Tuning a nanobody against a cation efflux protein domain

How does a binder grip a surface where negative charges sit beside greasy side chains? Carboxylates need water or polar partners, while hydrocarbon favors burial. This site, a helical face and an adjoining loop on a cation efflux protein cytoplasmic domain-containing protein from malvids, presents both.

Target sequence: MMDLQESLKESVAHNSNIYVEESDIEAIVHNIFSSKFPQKMVVERITPHLLQGKILLEIEVSMPPDTLIRDAMKVAEAAEKEILKAASNIFQVSLHLRLGRPLP

Starting nanobody (VHH): QVQLVESGGGLVQAGGTLKLSCAASGSTSGILLMAWYRQAPGKQRELVASITKDGKIKYADSVKGRFTISKDNAENTLYLRMNSLKPEDTAVYYCKALSLVNDLFINYWGQGTQVTVSS

Computed backbone of the complex, before any changes:
């Protein structure tokens, strides 16, 4: 019961009135990562795929080399949820994590 | 709320120049990106140029080198200078703003201004 209502609340909270143009995606993703996940990850590449009028979004990120795997997964899941909440026409977000690389 | 009002469209001969303006008013502090789109009859609306709050600019390949987007932050006005106009540039041009308000992304669109390029 609680899980279903929580899922419905997430779906209702998703702004279905906001339709994101492909050209807006980079600005949206960078805004979310800088404002809600400061210093947690660096966006390396953003690749949108247009599928039947909806967007599958692939994002490559790097994280600090000493990030614990469980913390990296939590951050990735939270970031995916925030992006899905931001746009009605993004139906899937796949975050690709790079761990253990030195940051510049 | 943000309101966008375009101006500067008109009829021009091929090779000519036009400058479009888009005045933004209202709650403009949340604007993350402004852009020009265009739509010719029977075609899908397409991006012409965009500029982010941080000044990053993108152009459609078809207008690179001919069009220049700029923004006057003091006046909250977006510009598009269109040089070397071609009949293929004939379209209604729309100003668009992507804004963040209370953690929600919102699109604002202007009414459009007609640009007609005669051969």
């Amino acid at each position: 019961m609680m899980d279903l209502q929580e899922s419905l609340k997430e779906s209702v909270a998703h702004n279905s009135n906001i339709y994101v143009e492909e050209s807006d995606i980079e600005a949206i993703v960078h805004n979310i990562f800088s404002s809600k996940f400061p210093q947690k990850m660096v966006v390396e590449r953003i690749t949108p795929h247009l599928l039947q009028g909806k967007i599958l979004l692939e994002i490559e990120v790097s994280m600090p080399p000493d990030t614990l795997i469980r913390d990296a997964m939590k951050v990735a899941e939270a970031a995916e949820k925030e992006i899905l909440k931001a746009a009605s026409n993004i139906f899937q977000v796949s975050l690709h994590l790079r761990l253990g690389r030195p940051l510049p | 709320q943000v309101q966008l009002v375009e101006s500067g469209g008109g009829l021009v001969q091929a090779g000519g120049t036009l400058k479009l303006s888009c005045a933004a008013s209202g709650s403009t502090s949340g604007i993350l990106l402004m852009a020009w789109y265009r739509q010719a009859p029977g075609k899908q609306r397409e991006l012409v140029a965009s500029i982010t709050k941080d000044g990053k600019i993108k152009y459609a390949d078809s207008v690179k080198g001919r069009f220049t987007i700029s923004k006057d932050n003091a006046e909250n006005t977006l510009y598009l200078r269109m040089n070397s106009l071609k009949p293929e540039d004939t379209a209604v041009y729309y100003c668009k703003a992507l804004s963040l308000v209370n953690d929600l992304f919102i699109n604002y669109w202007g009414q459009g201004t007609q640009v007609t390029v005669s051969s």

Residues are numbered sequentially along each chain, without an antibody scheme. Every structure and binding effect here is a computed estimate, and none has been measured.

At the start, the binder's R45 pairs with target E21, its K56 and K58 with E26, and its K96 with D24. Its third binding loop, CDR3, lays L98 and F105 against hydrophobic side chains. Each variant is built on the parent, the best design so far, and compared with it.

True or false: the F105Y variant is predicted to bind less tightly than the parent. False; it binds more tightly in the model and becomes the parent. In CDR3, F105 lies against target I18, I28, N31, I32 and A86. Tyrosine keeps I28, I32 and A86, and hydrogen-bonds to N31, so its hydroxyl plausibly suits the patch's polar edge. The binder also resettles: its D103 pairs with target K36, and its N107 bonds to N17 and D24.

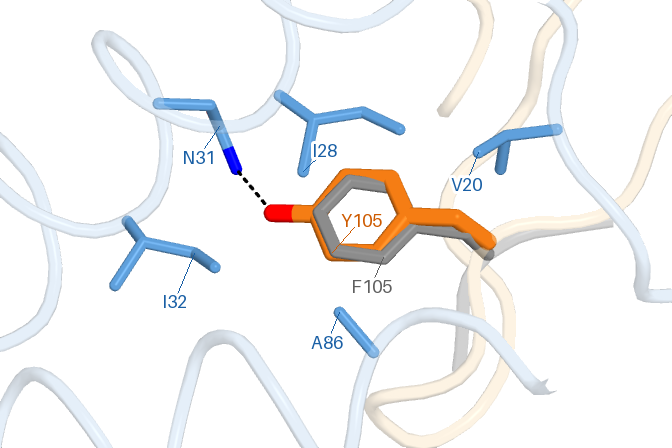
F105Y near target I28, N31, I32 and A86, with the old binder overlaid on the new pose, the old side chain gray, the new one orange and target residues blue. The close-ups each come from a single predicted structure, whose polar contacts are dashed; only those that persist from model to model count as bonds in the text.

Would you regret ordering K96F? Probably; predicted binding gets much worse. The CDR3 lysine forms a salt bridge with target D24, and with phenylalanine the model finds no reliable binding arrangement. Leaving that carboxylate without its partner may be the cost in this parent.

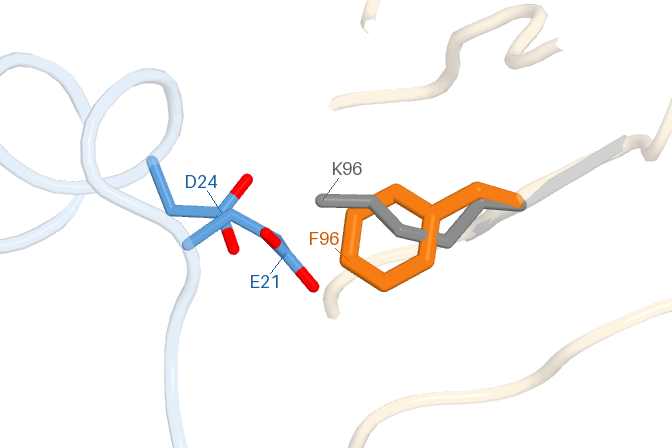
K96F overlaid on the parent's pose, near target E21 and D24.

Where does K56R with I106L belong: stronger binder, weaker binder or no change? Weaker, by prediction. In CDR2, K56 pairs with target E26, whereas arginine only grazes E26 and H30. In CDR3, I106 brushes target S16, N17 and I18, and leucine just I18. Binder R45 also loses its salt bridge. Neither mutation can be blamed individually.

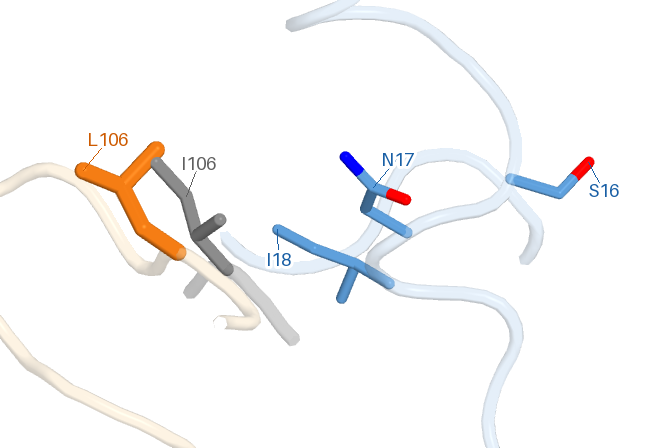
I106L near target S16, N17 and I18.

Does Y105T make the binder less sticky? Yes, far less in the prediction, with no dependable placement on the target. Threonine retains a hydroxyl but is probably too short to cover target I28, I32 and A86 or reach N31 as tyrosine does.

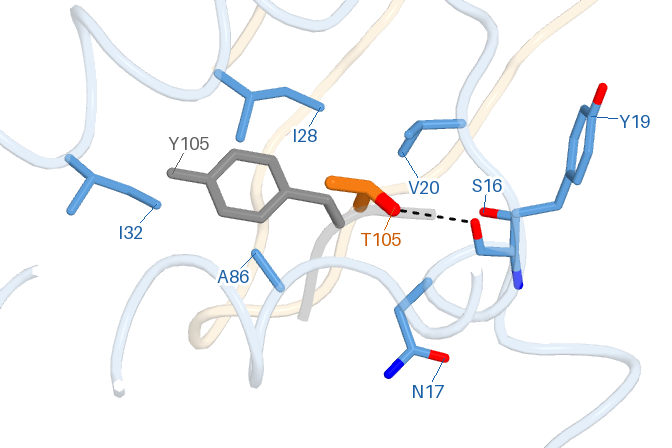
Y105T near target V20, I28, I32 and A86.

True or false: Y105P weakens predicted binding. True, and greatly. Proline touches target V20, I28 and A86 but gives up I32 and the bond to N31. Binder N107 also loses its bonds to the target backbone, suggesting that the rigid proline distorts CDR3.

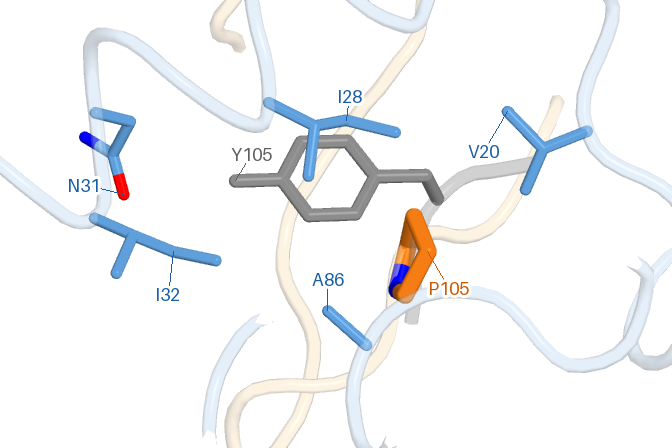
Y105P near target V20, I28, N31, I32 and A86.

Would L100W be a regrettable order? Not really; predicted binding is about unchanged, and the parent stays. This CDR3 leucine only skims target N31, while tryptophan rests against N31 and S35. The gain may be offset as the binder moves, its Y105 leaving I32 and its N107 releasing N17 and D24.

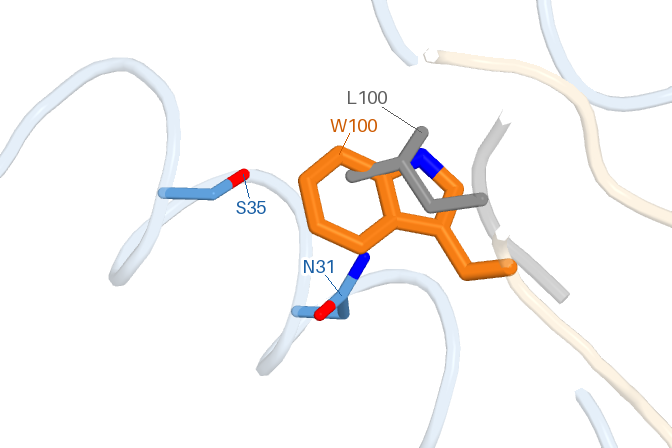
L100W near target N31 and S35.

Is L98D stronger, weaker or unchanged? It is predicted to be much weaker, and cannot be placed with confidence. Leucine lies against target D24 and I28. Aspartate likely fails on both sides, repelling the acid and offering little to the isoleucine.

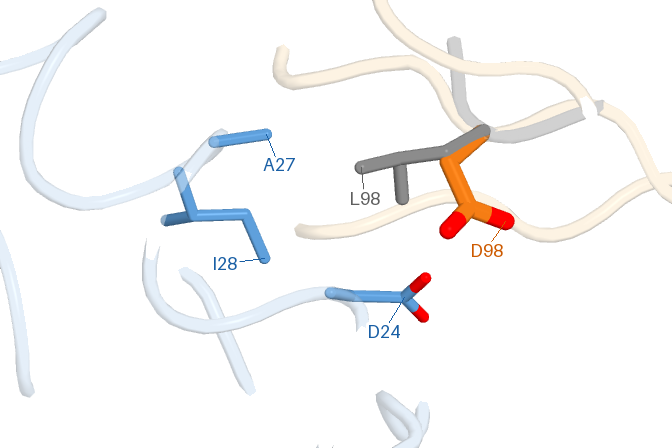
L98D overlaid on the parent's pose, near target D24, A27 and I28.

Does the binder lose grip with L104I and Y108L together? Yes, the model expects a looser hold. In CDR3, L104 grazes target K85 and Y108 leans on S16, and neither replacement keeps a consistent contact. Losing the ring may matter more, but the pair does not separate the effects.

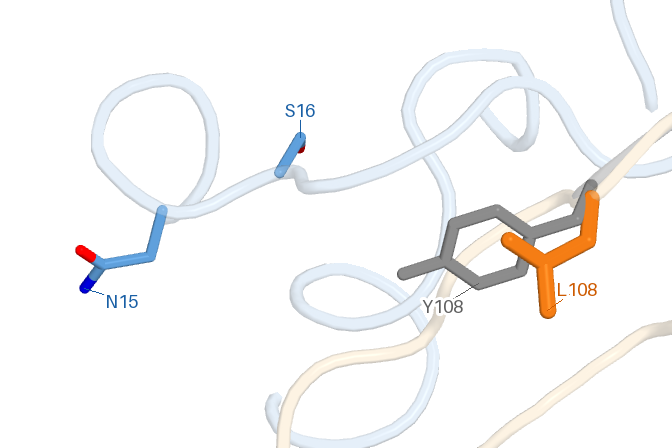
Y108L near target N15 and S16.

True or false: Y108K binds less tightly than the parent. True, according to the model. Lysine also fails to hold target S16, and binder N107 loses its backbone bond to N17. The flat tyrosine ring may help seat CDR3 against this target loop.

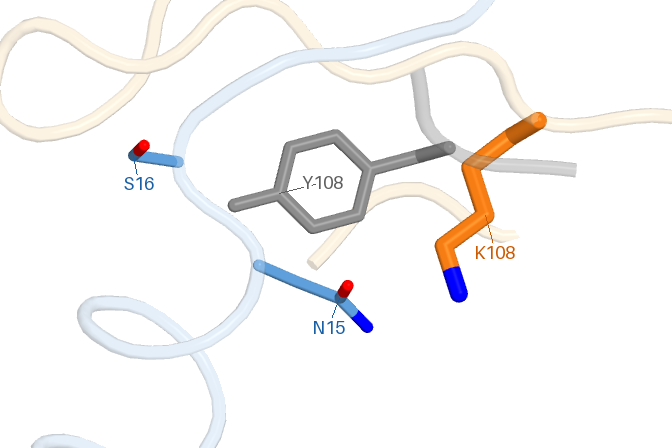
Y108K near target N15 and S16.

Would you be sorry to have ordered N107R? Probably; computed binding falls sharply. The CDR3 asparagine bonds to target D24 and the backbones of N17 and Y19. Arginine keeps Y19 and makes a salt bridge with D24, but loses N17, while binder Y108 and W109 detach from S16 and N15. The longer side chain seems to pry these loops apart.

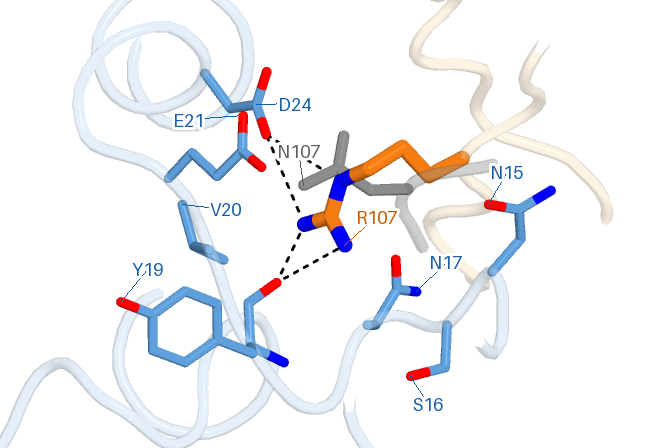
N107R near target N15, S16, N17, Y19 and D24.

Which describes N107L: stronger, weaker or no change? Weaker, in the prediction. Leucine rests on target I18 but makes none of asparagine's hydrogen bonds, and binder Y108 and W109 again lose S16 and N15. Together, these variants suggest a need for something both compact and polar.

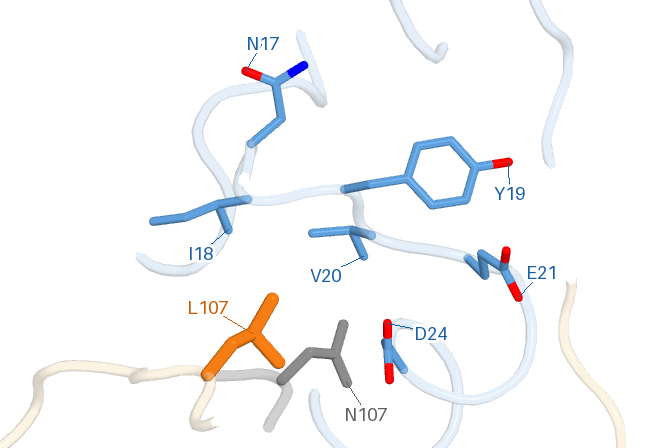
N107L near target N17, I18, Y19 and D24.

Is the L100R variant less sticky? No, it is predicted to be about equally sticky, and is not kept. Where leucine hardly reaches target N31, arginine hydrogen-bonds to N31 and S35. It also approaches target K36, whose like charge may cancel the benefit.

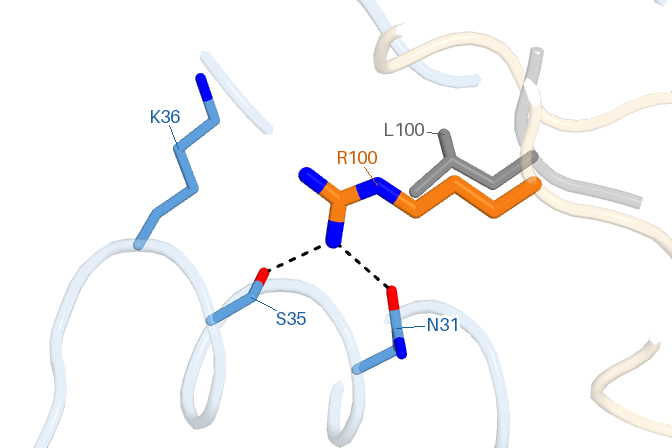
L100R near target N31, S35 and K36.

True or false: combining K96F and L100W lowers predicted affinity. False; it rises, and this variant becomes the parent. F96 trades the salt bridge for close contact with target E21 and D24, and W100 covers N31 and S35. The binder repositions, bringing its L33 onto S23 and A27 and bonding its Y37 to the S23 backbone. Neither mutation helps alone, so perhaps tryptophan steadies an arrangement that accommodates phenylalanine.

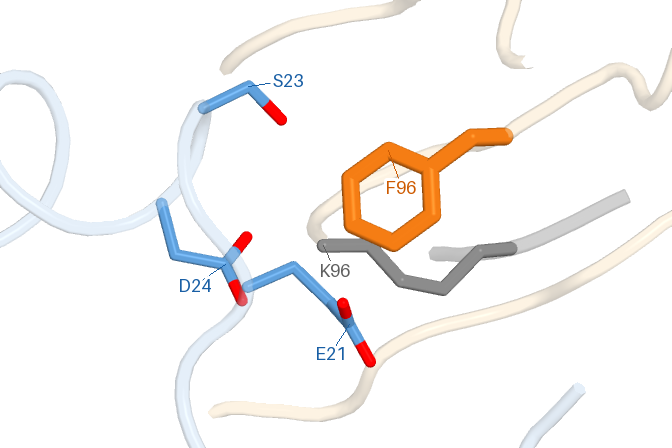
K96F near target E21, S23 and D24.

Is the reversal Y105F an order you would regret? Probably; predicted binding is far worse, with no trustworthy arrangement. Y105 now touches target I18, I28 and A86 and bonds to N31. Only its hydroxyl is removed, which points to that bond, although phenylalanine does dock in the starting design.

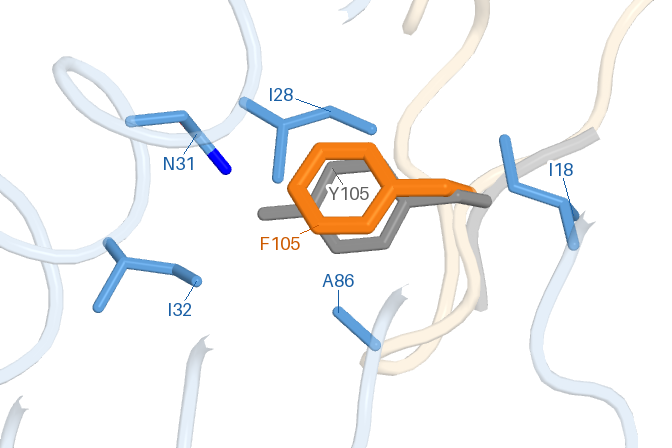
Y105F overlaid on the parent's pose, near target I18, I28, N31 and A86.

Stronger, weaker or unchanged: what about L98P with Y105S? Much weaker by prediction, and the binder's position becomes uncertain. Both original side chains cover target I28, with L98 also meeting D24 and Y105 bonding to N31. Smaller replacements probably leave the patch exposed, though their separate effects are unknown.

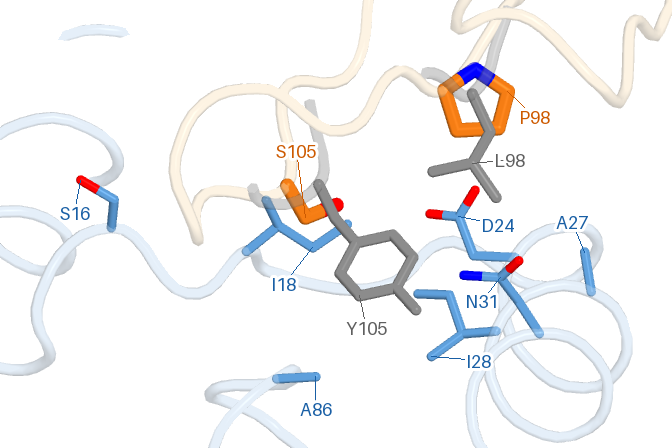
L98P and Y105S overlaid on the parent's pose, near target D24, I28, N31 and A86.

Do L33Q and L98E together loosen the binder's hold? Yes, severely in the model, which settles on no convincing complex. L33, in CDR1, sits against target S23 and A27, and L98 against D24 and I28. Both replacements are polar, and glutamate may repel D24, but either mutation could be responsible.

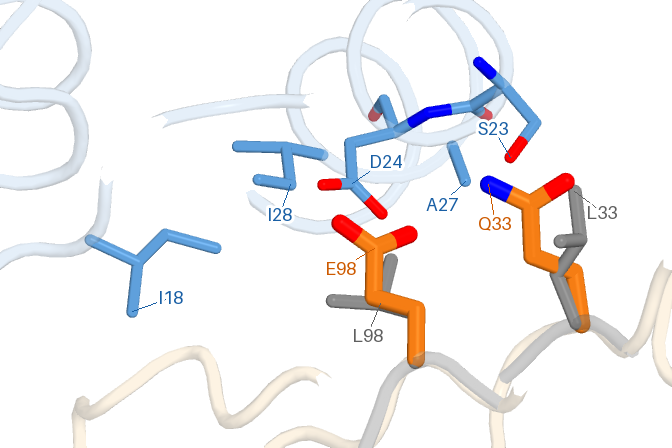
L33Q and L98E overlaid on the parent's pose, near target S23, D24, A27 and I28.

True or false: A35L is expected to bind less tightly. True, by a wide margin, and no reliable complex emerges. This CDR1 alanine only just meets target S23, so lost contact explains little. Leucine may simply be too bulky for the space.

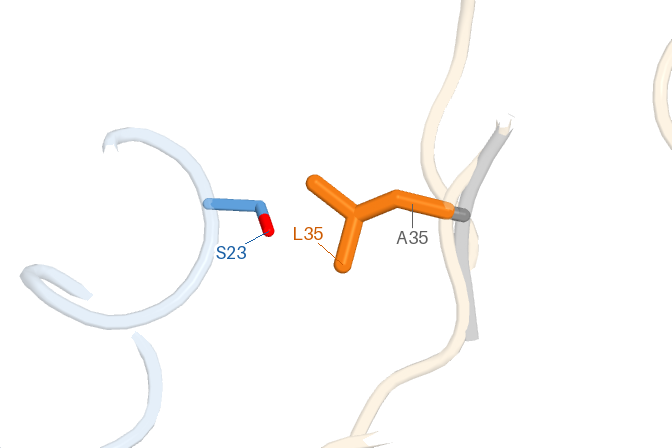
A35L overlaid on the parent's pose, near target S23.

Would you regret ordering L32Q with L104V? Probably; predicted binding drops steeply, leaving the docking in doubt. L32, in CDR1, rests against target N31, while L104 now brushes N15 and S16. Glutamine adds polarity and valine shortens the reach, but these modest contacts do not clearly explain the drop or identify its source.

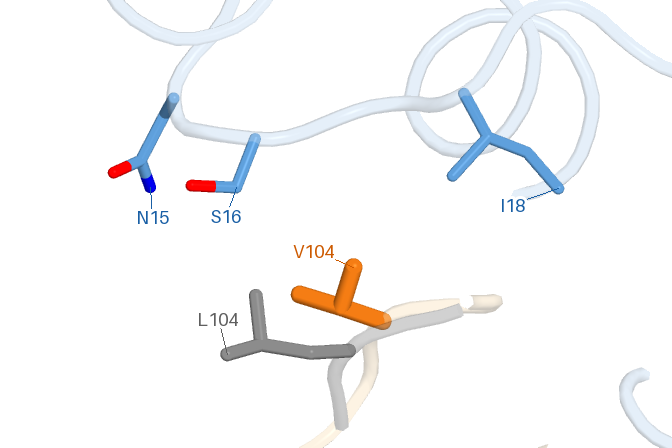
L104V overlaid on the parent's pose, near target N15, S16 and I18.

The best design overall carries K96F, L100W and F105Y. Its interface is modelled with confidence, and it is predicted to bind far better than the start.

Final sequence: QVQLVESGGGLVQAGGTLKLSCAASGSTSGILLMAWYRQAPGKQRELVASITKDGKIKYADSVKGRFTISKDNAENTLYLRMNSLKPEDTAVYYCFALSWVNDLYINYWGQGTQVTVSS

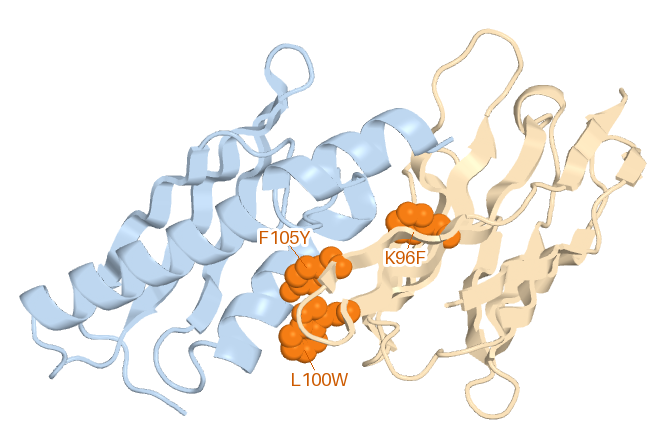
The final complex, with the target pale blue, the binder pale orange and side chains that differ from the start as orange spheres.

For this target, the predictions favor tyrosine at binder position 105, covering target I18, I28 and A86 while bonding to N31, with leucine at 98 over D24 and I28. They favor compact, polar asparagine at 107 for target D24 and the Y19 backbone, tyrosine at 108, and phenylalanine at 96 when tryptophan at 100 accompanies it. Around this core, the best model keeps binder R45 paired with target E21, K56 and K58 with E26, and D103 with K36, while binder L32, L33 and Y37 line the helix. The predictions argue against acid at 98, bulk at 35, shrinking 105 or removing its hydroxyl, and assuming that a mutation acts the same way in every parent.